# Reading an Interface Through Substitutions: A Nanobody Against a Sel1 Repeat Protein

## The starting design

The target is a Sel1 repeat protein from *Kingella negevensis*; such repeats are built from pairs of helices. The binder is a nanobody of 121 residues. Both chains are numbered sequentially as shown.

Target sequence: MKMRAILLAGLMVSSTFTYADKQFTEAEVHEYRQMMQEVGEDWRADNSKAAFAKVKILAKKGFPEAQYILGTLYHDGEGTEANKAQATIWYRKAINQSTNPQIATLAREALTDLEQNRQ

Starting design: QVQLVESGGGLVQAGGSLRLSCAASGFTIKFSPVHWYRQAPGKEREWVAAINYRGSSTHYADSVKGRFTISRDNAKNTVYLQMNSLKPEDTAVYYCNVEVFWMPGEPENYWGQGTQVTVSA

Predicted complex (target, then binder):
Amino acid sequence: MKMRAILLAGLMVSSTFTYADKQFTEAEVHEYRQMMQEVGEDWRADNSKAAFAKVKILAKKGFPEAQYILGTLYHDGEGTEANKAQATIWYRKAINQSTNPQIATLAREALTDLEQNRQ
Amino acid sequence: QVQLVESGGGLVQAGGSLRLSCAASGFTIKFSPVHWYRQAPGKEREWVAAINYRGSSTHYADSVKGRFTISRDNAKNTVYLQMNSLKPEDTAVYYCNVEVFWMPGEPENYWGQGTQVTVSA
């Protein structure tokens, strides 16, 4: 099954919504990429708490990719205590972002999995 | 340096088994779905299997259902394809594919160089 075939791109309706969308400057995107490289290094070095802290910073800035990842960290208890309520909150934030429909699809699948108490 | 490396291919008699590995370096696959594809000589690349980020959902092409099992070990940054009851028509180069969605900008598709699987009658 192709993951892109699950996308509900026709439901984005992003041209009419303004409340959840944030545009980032090239400088902000560059900083995001640098910090996410550091997160990858943290994961490889088993520094889960440092990775969690960095992802949380980026998620609070509104990056849907970081909101999805933060949801997975709370879901799985990676670098933080597992927390279903927090995972749900951050997955829903990522789902509601119109700027990255592929992330919204991933977050929706992960939220469904969380609600079914899958491991 | 971002890299996917497939391994575990080889020559096997029909009815045999192989386990393929796809190891990522330079980036984490922990947050992405991962796919296996295959391409036989003179044919188009064919989707084989998919697994979600935590391994709780898997999907298979009809031609391999019941014989192949996709799995992942996020701690090792690796995805596996266990191939049982192999048939000559499974002969192909096998590729893993990861779409990186968690970085802002254009989605990036990463492909490995592939590993050859040859199934003799």

All structures here are computer models, and each verdict on binding was computed from them, not measured.

In the starting model, all three binder loops touched the target. In CDR1, K30 packed on target W43 and paired with the acid E78, while F31 lay against W43, I69 and L73. In CDR2, Y53 and R54 reached a polar patch that includes H75, D76 and D113. In CDR3, F101 met Q102, I103 and L106, and W102, M103 and P104 covered a region around V29, Y32, R33 and E65.

## Candidate 1: P104->T

Binder P104, in CDR3, packed on target V29, Y32 and F63, and its backbone hydrogen-bonded to R33. Once P104->T was introduced, the binder was predicted to become neither tighter nor weaker, so the working design stayed as it was. T104 hydrogen-bonded to E65 in place of the earlier contacts. Perhaps the new polar contact offset the lost packing.

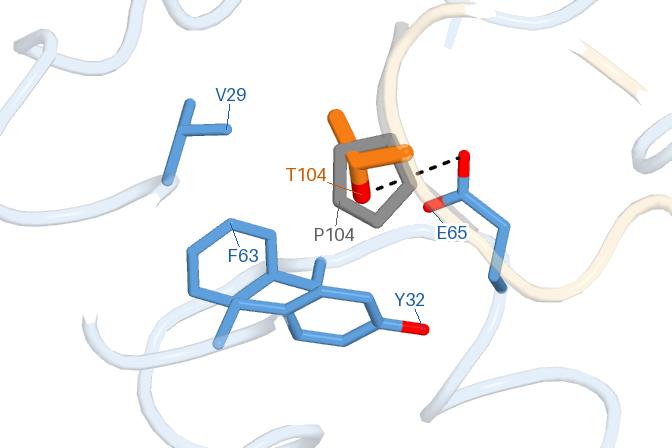
P104->T, with the old side chain in gray, the new one in orange and target residues V29, Y32, F63 and E65 in blue. Here and below, any dashes link polar atoms that lie close in one sampled model; the text goes by what most predictions agree on, which may be fewer bonds.

## Candidate 2: F31->W + F101->V

Binder F31, in CDR1, packed on target W43, I69 and L73, with a backbone hydrogen bond to Y68. F101, in CDR3, packed on Q102, I103 and L106. For F31->W + F101->V against the target, the predicted effect was favorable, and both substitutions were carried forward. W31 kept its old contacts and added packing on V39 and a hydrogen bond to T72; V101 kept I103 and L106. The larger aromatic ring, with its polar NH, plausibly suits this mixed surface, but the pair was not separated, so neither change can take the credit alone.

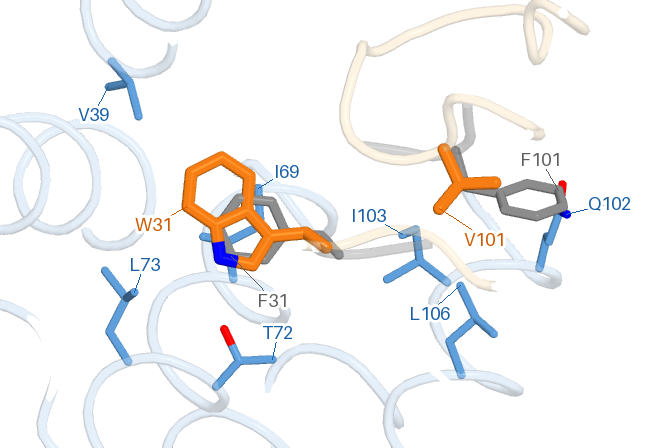
F31->W and F101->V, with target residues V39, I69, T72, L73, Q102, I103 and L106.

## Candidate 3: Y53->R

Binder Y53, in CDR2, packed on target T72 and D76 and hydrogen-bonded to D76. In mutant Y53->R, target binding was predicted to be diminished, and the substitution was dropped. R53 formed a salt bridge with D76 and hydrogen bonds to H75 and Y91, still packing on T72. Since D76 already had a basic partner in R54, the extra charge may not have repaid the loss of the aromatic ring.

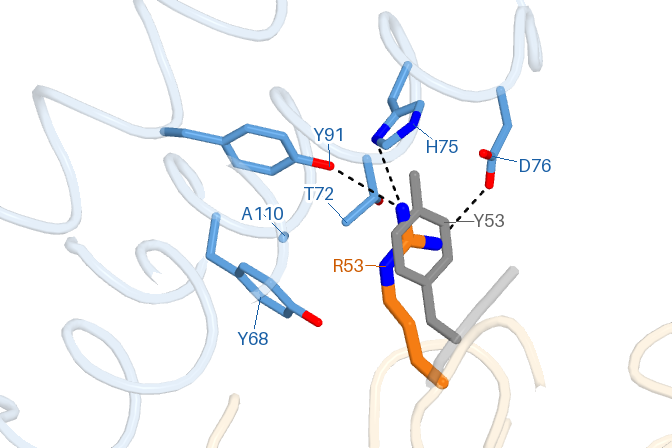
Y53->R, with target residues Y68, T72, H75, D76, Y91 and A110.

## Candidate 4: G26->S

Binder G26, at the start of CDR1, had no steady contact with the target. The G26->S variant should, by prediction, bind the target about as well as the working design, which was left unchanged. S26 came only marginally close to target R44. A small side chain at the rim probably has little to act on.

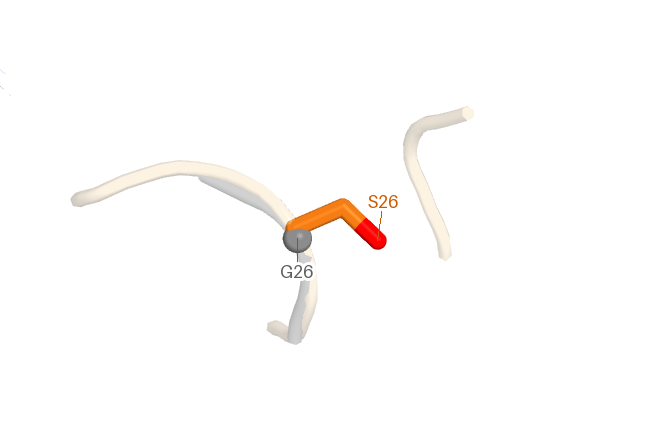
G26->S, where no target residue is close enough to be drawn.

## Candidate 5: G105->Q

Binder G105, in CDR3, made only slight contact with target E65. G105->Q appeared beneficial to binding in the predictions, and Q105 joined the working design. The new side chain packed on V29, and neighboring P104 now also packed on E65. A likely reason is reach: glycine has no side chain, whereas glutamine can cover nearby target surface.

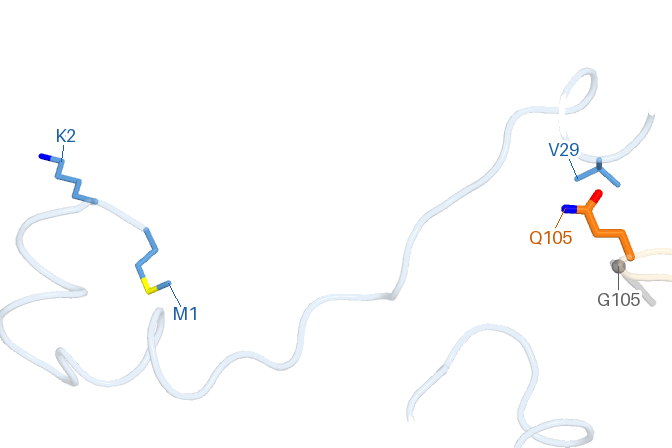
G105->Q, with target residues M1, K2 and V29.

## Candidate 6: W102->Q

Binder W102, in CDR3, packed on target M36 and I69, and its backbone hydrogen-bonded to Y32. Once W102->Q was introduced, the binder was predicted to become neither tighter nor weaker, and W102 was retained. Q102 kept the backbone bond and the packing on M36 but lost I69. The backbone bond does not depend on the side chain, which may be why the change was tolerated.

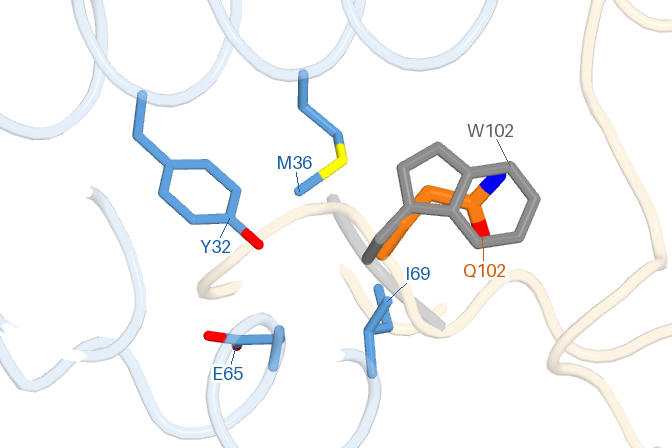
W102->Q, with target residues Y32, M36, E65 and I69.

## Candidate 7: K30->D + R54->K

Binder K30, in CDR1, packed on target W43 and formed salt bridges with D76 and E78. R54, in CDR2, packed on H75 and formed salt bridges with D76 and D113. For K30->D + R54->K against the target, the predicted effect was strongly unfavorable, and neither change was kept. The pose shifted; D30 touched only W43, and K54 held D76 but not D113. An acid facing target acids would be expected to repel them, though the shares of the two changes remain unknown.

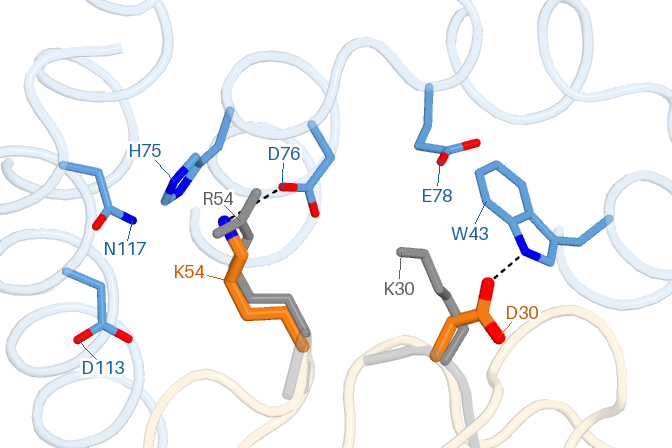
R54->K and K30->D, with target residues W43, H75, D76, E78, D113 and N117.

## Candidate 8: K30->I

This candidate changed K30 alone, with its packing on target W43 and its salt bridges to D76 and E78. In mutant K30->I, target binding was predicted to be diminished, and K30 stayed. I30 still packed on W43 but made neither salt bridge. The inference is that the positive charge matters here beyond the greasy contact.

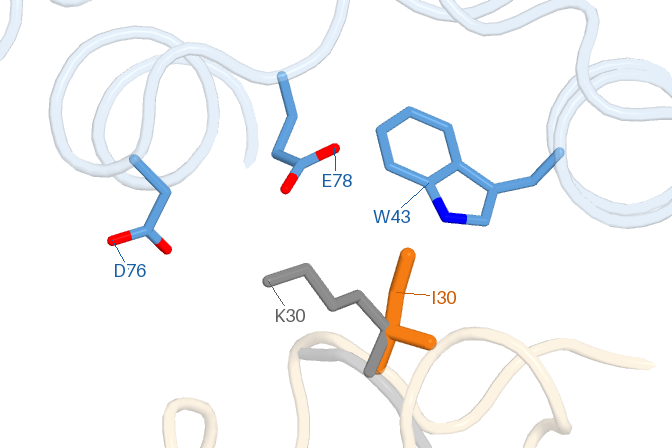
K30->I, with target residues W43, D76 and E78.

## Candidate 9: E106->Q

Binder E106, in CDR3, packed on target R33, with both a salt bridge and a backbone hydrogen bond to it. The E106->Q variant should, by prediction, bind the target about as well as the working design, which kept E106. Q106 made only slight contact with R33. This salt bridge therefore seems to have contributed little in the model.

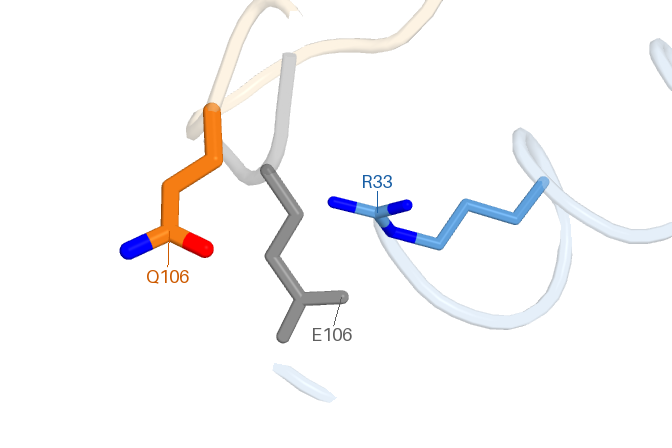
E106->Q, with target residue R33.

## Candidate 10: P104->I

Binder P104 now packed on target Y32 and E65, with its backbone still bonded to R33. P104->I appeared inconsequential for binding in the predictions, and proline was kept. I104 held those contacts and also packed on V29 and F63, while V101 exchanged L106 for Q102. Extra greasy contact at position 104 was evidently not enough to change the verdict.

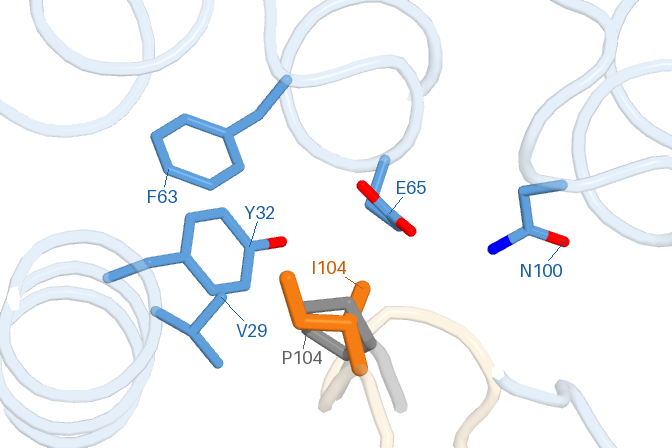
P104->I, with target residues V29, Y32, F63, E65 and N100.

## Candidate 11: T28->I

Binder T28, in CDR1, made slight contact with target W43 and R44. Once T28->I was introduced, the binder was predicted to become weaker, and T28 was retained. I28 packed on G40 and W43, yet W31 no longer packed on L73. The bulkier side chain may have disturbed its neighbor, but the contacts do not settle the matter.

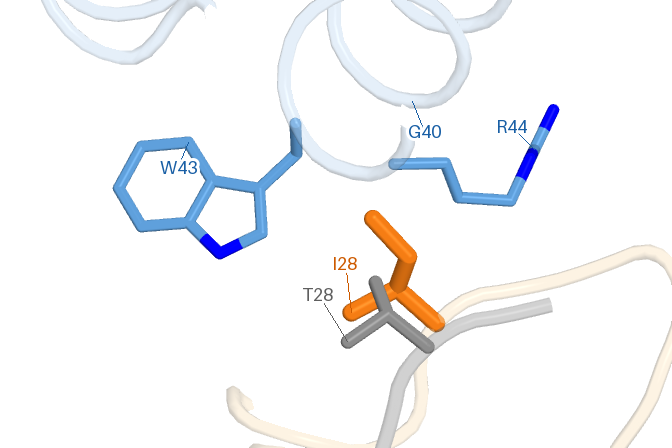
T28->I, with target residues G40, W43 and R44.

## Candidate 12: G26->W + R54->G

Binder G26 made slight contact with target R44, while R54 packed on H75 and formed salt bridges with D76 and D113. For G26->W + R54->G against the target, the predicted effect was strongly unfavorable, and both were dropped. W26 gained a backbone hydrogen bond to R44, but G54 had no steady contact. Losing the arginine's charge is a plausible cause, although the bulky tryptophan was not tested separately.

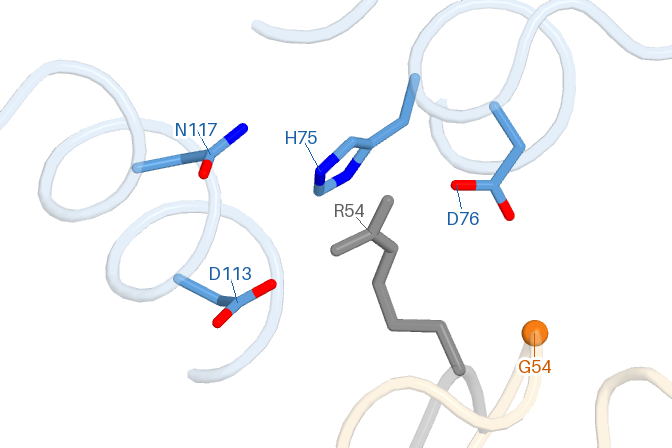
R54->G, with target residues H75, D76, D113 and N117.

## Candidate 13: V101->R

Binder V101, in CDR3, packed on target Y68, I103 and L106. In mutant V101->R, target binding was predicted to be preserved, without gain, so V101 stayed. R101 packed on Q102 and L106, and E99 lost its hydrogen bond to Q102. Arginine's long carbon chain may have replaced part of the valine's packing.

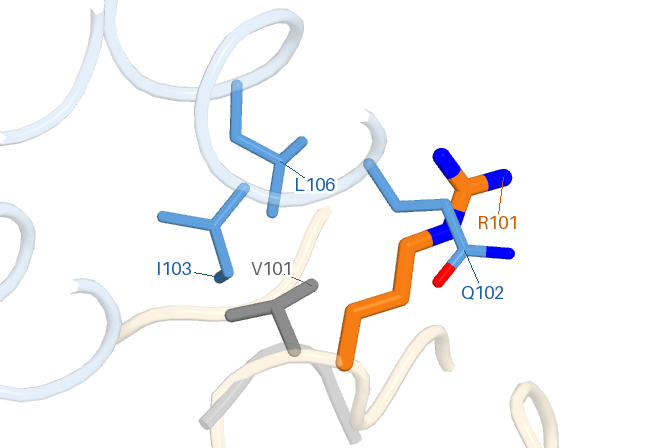
V101->R, with the old binder laid onto the new pose and target residues Q102, I103 and L106.

## Candidate 14: P33->F

Binder P33, in CDR1, packed on target L106. The P33->F variant should, by prediction, bind the target less tightly than the working design, which kept its proline. F33 packed on both L106 and E109, and V101 gained a backbone hydrogen bond to N100. These contacts do not explain the result.

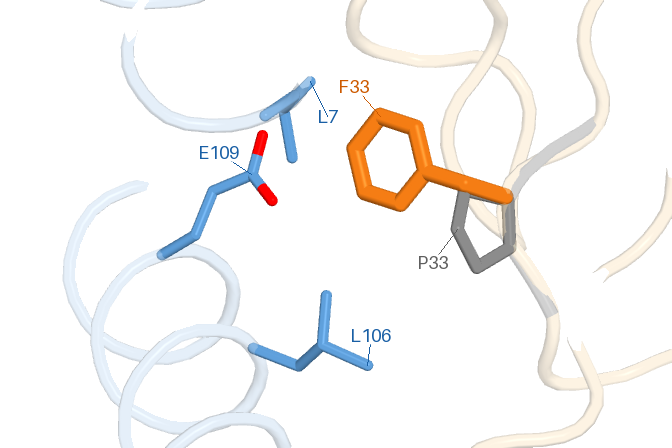
P33->F, with the old binder laid onto the new pose and target residues L7, L106 and E109.

## Candidate 15: K30->R + Y53->T

Binder K30 packed on target W43 and paired with D76 and E78; Y53 packed on T72 and D76 and hydrogen-bonded to H75, D76 and Y91. K30->R + Y53->T appeared detrimental to binding in the predictions, and neither was kept. R30 retained W43 and E78 but not D76, while T53 was left with a hydrogen bond to Y68 and packing on L106. W31 also lost its backbone bond to Y68. The smaller threonine cannot replace tyrosine's ring, a likely but unisolated cause.

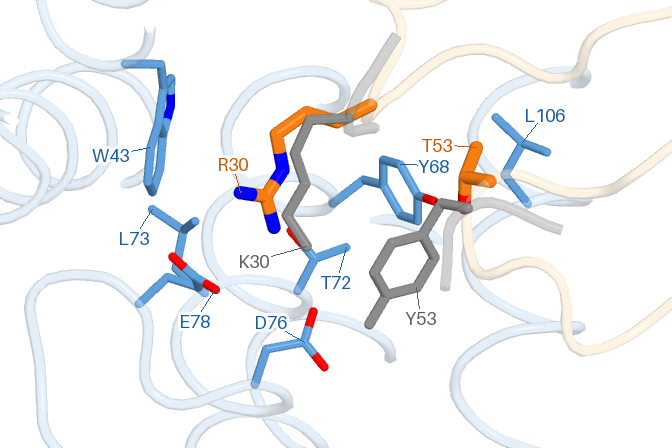
Y53->T and K30->R, with target residues W43, Y68, T72, L73, D76, E78 and L106.

## Candidate 16: P104->R

Binder P104 packed on target Y32 and E65, with its backbone bonded to R33. Once P104->R was introduced, the binder was predicted to become tighter, and R104 entered the working design. It formed salt bridges with D21 and E65, packed on V29, Y32, F63 and E65, and kept the backbone bond. The likely advantage is a positive charge between two acids, carried on a chain long enough to pack as well.

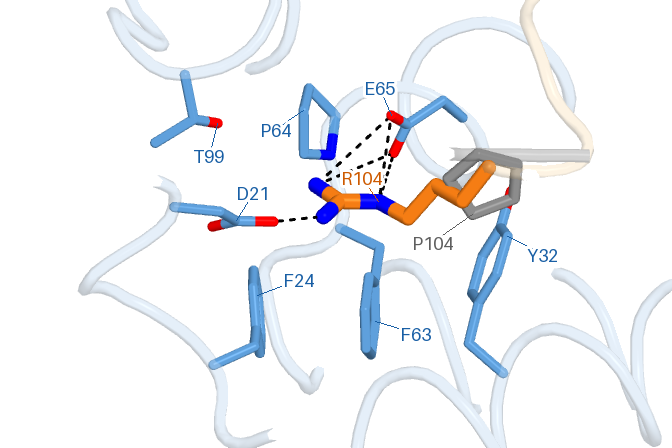
P104->R, with target residues D21, F24, Y32, F63, P64, E65 and T99.

## Candidate 17: Y53->L + N109->I

Binder Y53 packed on target T72 and D76 and hydrogen-bonded to D76; N109, in CDR3, had no steady contact. For Y53->L + N109->I against the target, the predicted effect was strongly unfavorable, and both were dropped. The pose shifted, L53 packed only on Y68, and I109 still touched nothing steadily. Leucine cannot make tyrosine's side-chain hydrogen bond, which may have contributed, but the pair was not separated.

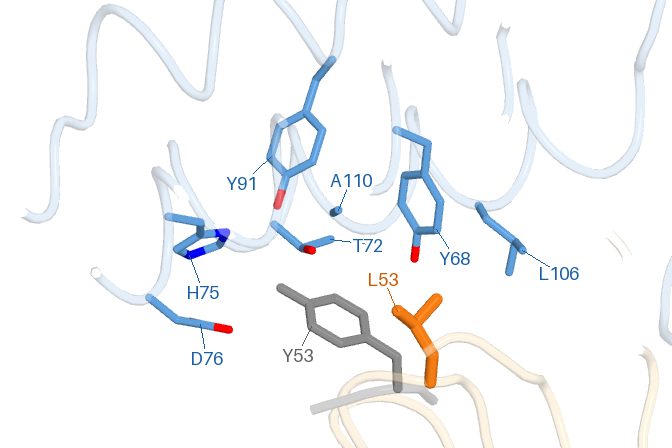
Y53->L, with target residues Y68, T72, H75, D76, Y91, L106 and A110.

## Candidate 18: R104->N + N109->Y

Binder R104 held salt bridges to target D21 and E65, broad packing and a backbone bond to R33; N109 had no steady contact. In mutant R104->N + N109->Y, target binding was predicted to be greatly diminished, and the working design stood. The pose shifted, N104 kept only a hydrogen bond to R33, and Y109 made slight contact with Q102. Loss of the positive charge is a reasonable suspect, with N109->Y a possible contributor.

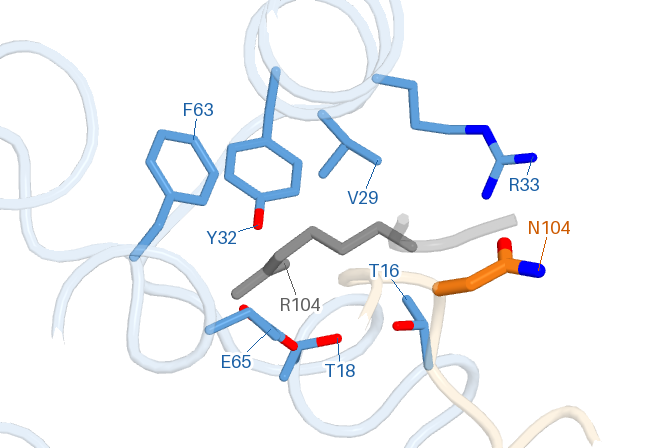
R104->N, with target residues T16, T18, V29, Y32, R33, F63 and E65.

## The final design

The best design was the one carrying F31->W, F101->V, G105->Q and P104->R. It was predicted to bind far more tightly than the start, in a confidently modelled pose.

Final design: QVQLVESGGGLVQAGGSLRLSCAASGFTIKWSPVHWYRQAPGKEREWVAAINYRGSSTHYADSVKGRFTISRDNAKNTVYLQMNSLKPEDTAVYYCNVEVVWMRQEPENYWGQGTQVTVSA

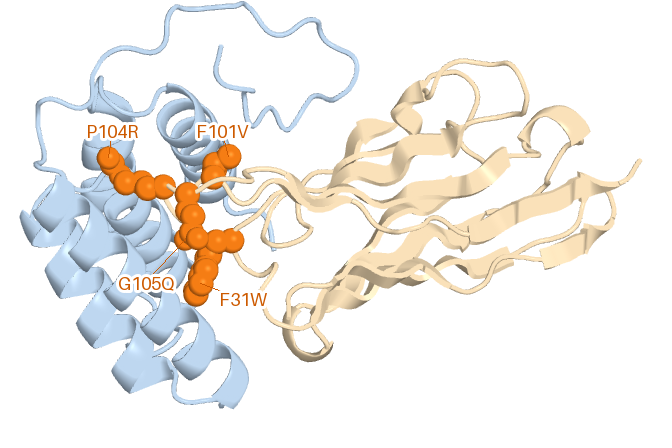
The whole final complex, with the target in pale blue, the binder in pale orange and the side chains that differ from the start as orange spheres.

## What this target wants from a binder

The predictions favor basic side chains opposite the target's acids. At position 30, lysine serves D76 and E78 while packing on W43; isoleucine kept the packing and still ranked worse. At 104, arginine reaches D21 and E65, and it alone improved on proline, where threonine and isoleucine merely matched it. Arginine at 54 pairs with D76 and D113, and both candidates that replaced it fell far behind, though each carried a second change.

Aromatic side chains are favored at two places. Tryptophan at 31 covers W43, I69 and L73, although its gain came together with F101->V. Tyrosine at 53 combines packing with hydrogen bonding near T72 and D76; arginine there ranked worse on its own, and threonine and leucine did so in company.

At 105, a side chain with some reach is favored over glycine. Positions 101, 102 and 106 look more forgiving: each accepted a substitution with little predicted change.

The predictions advise against an acid at 30, though that evidence comes from a pair, and against added bulk at 28 and 33, where new contacts did not bring better binding. That is the broader lesson: a new contact helps only if the rest of the interface keeps its place.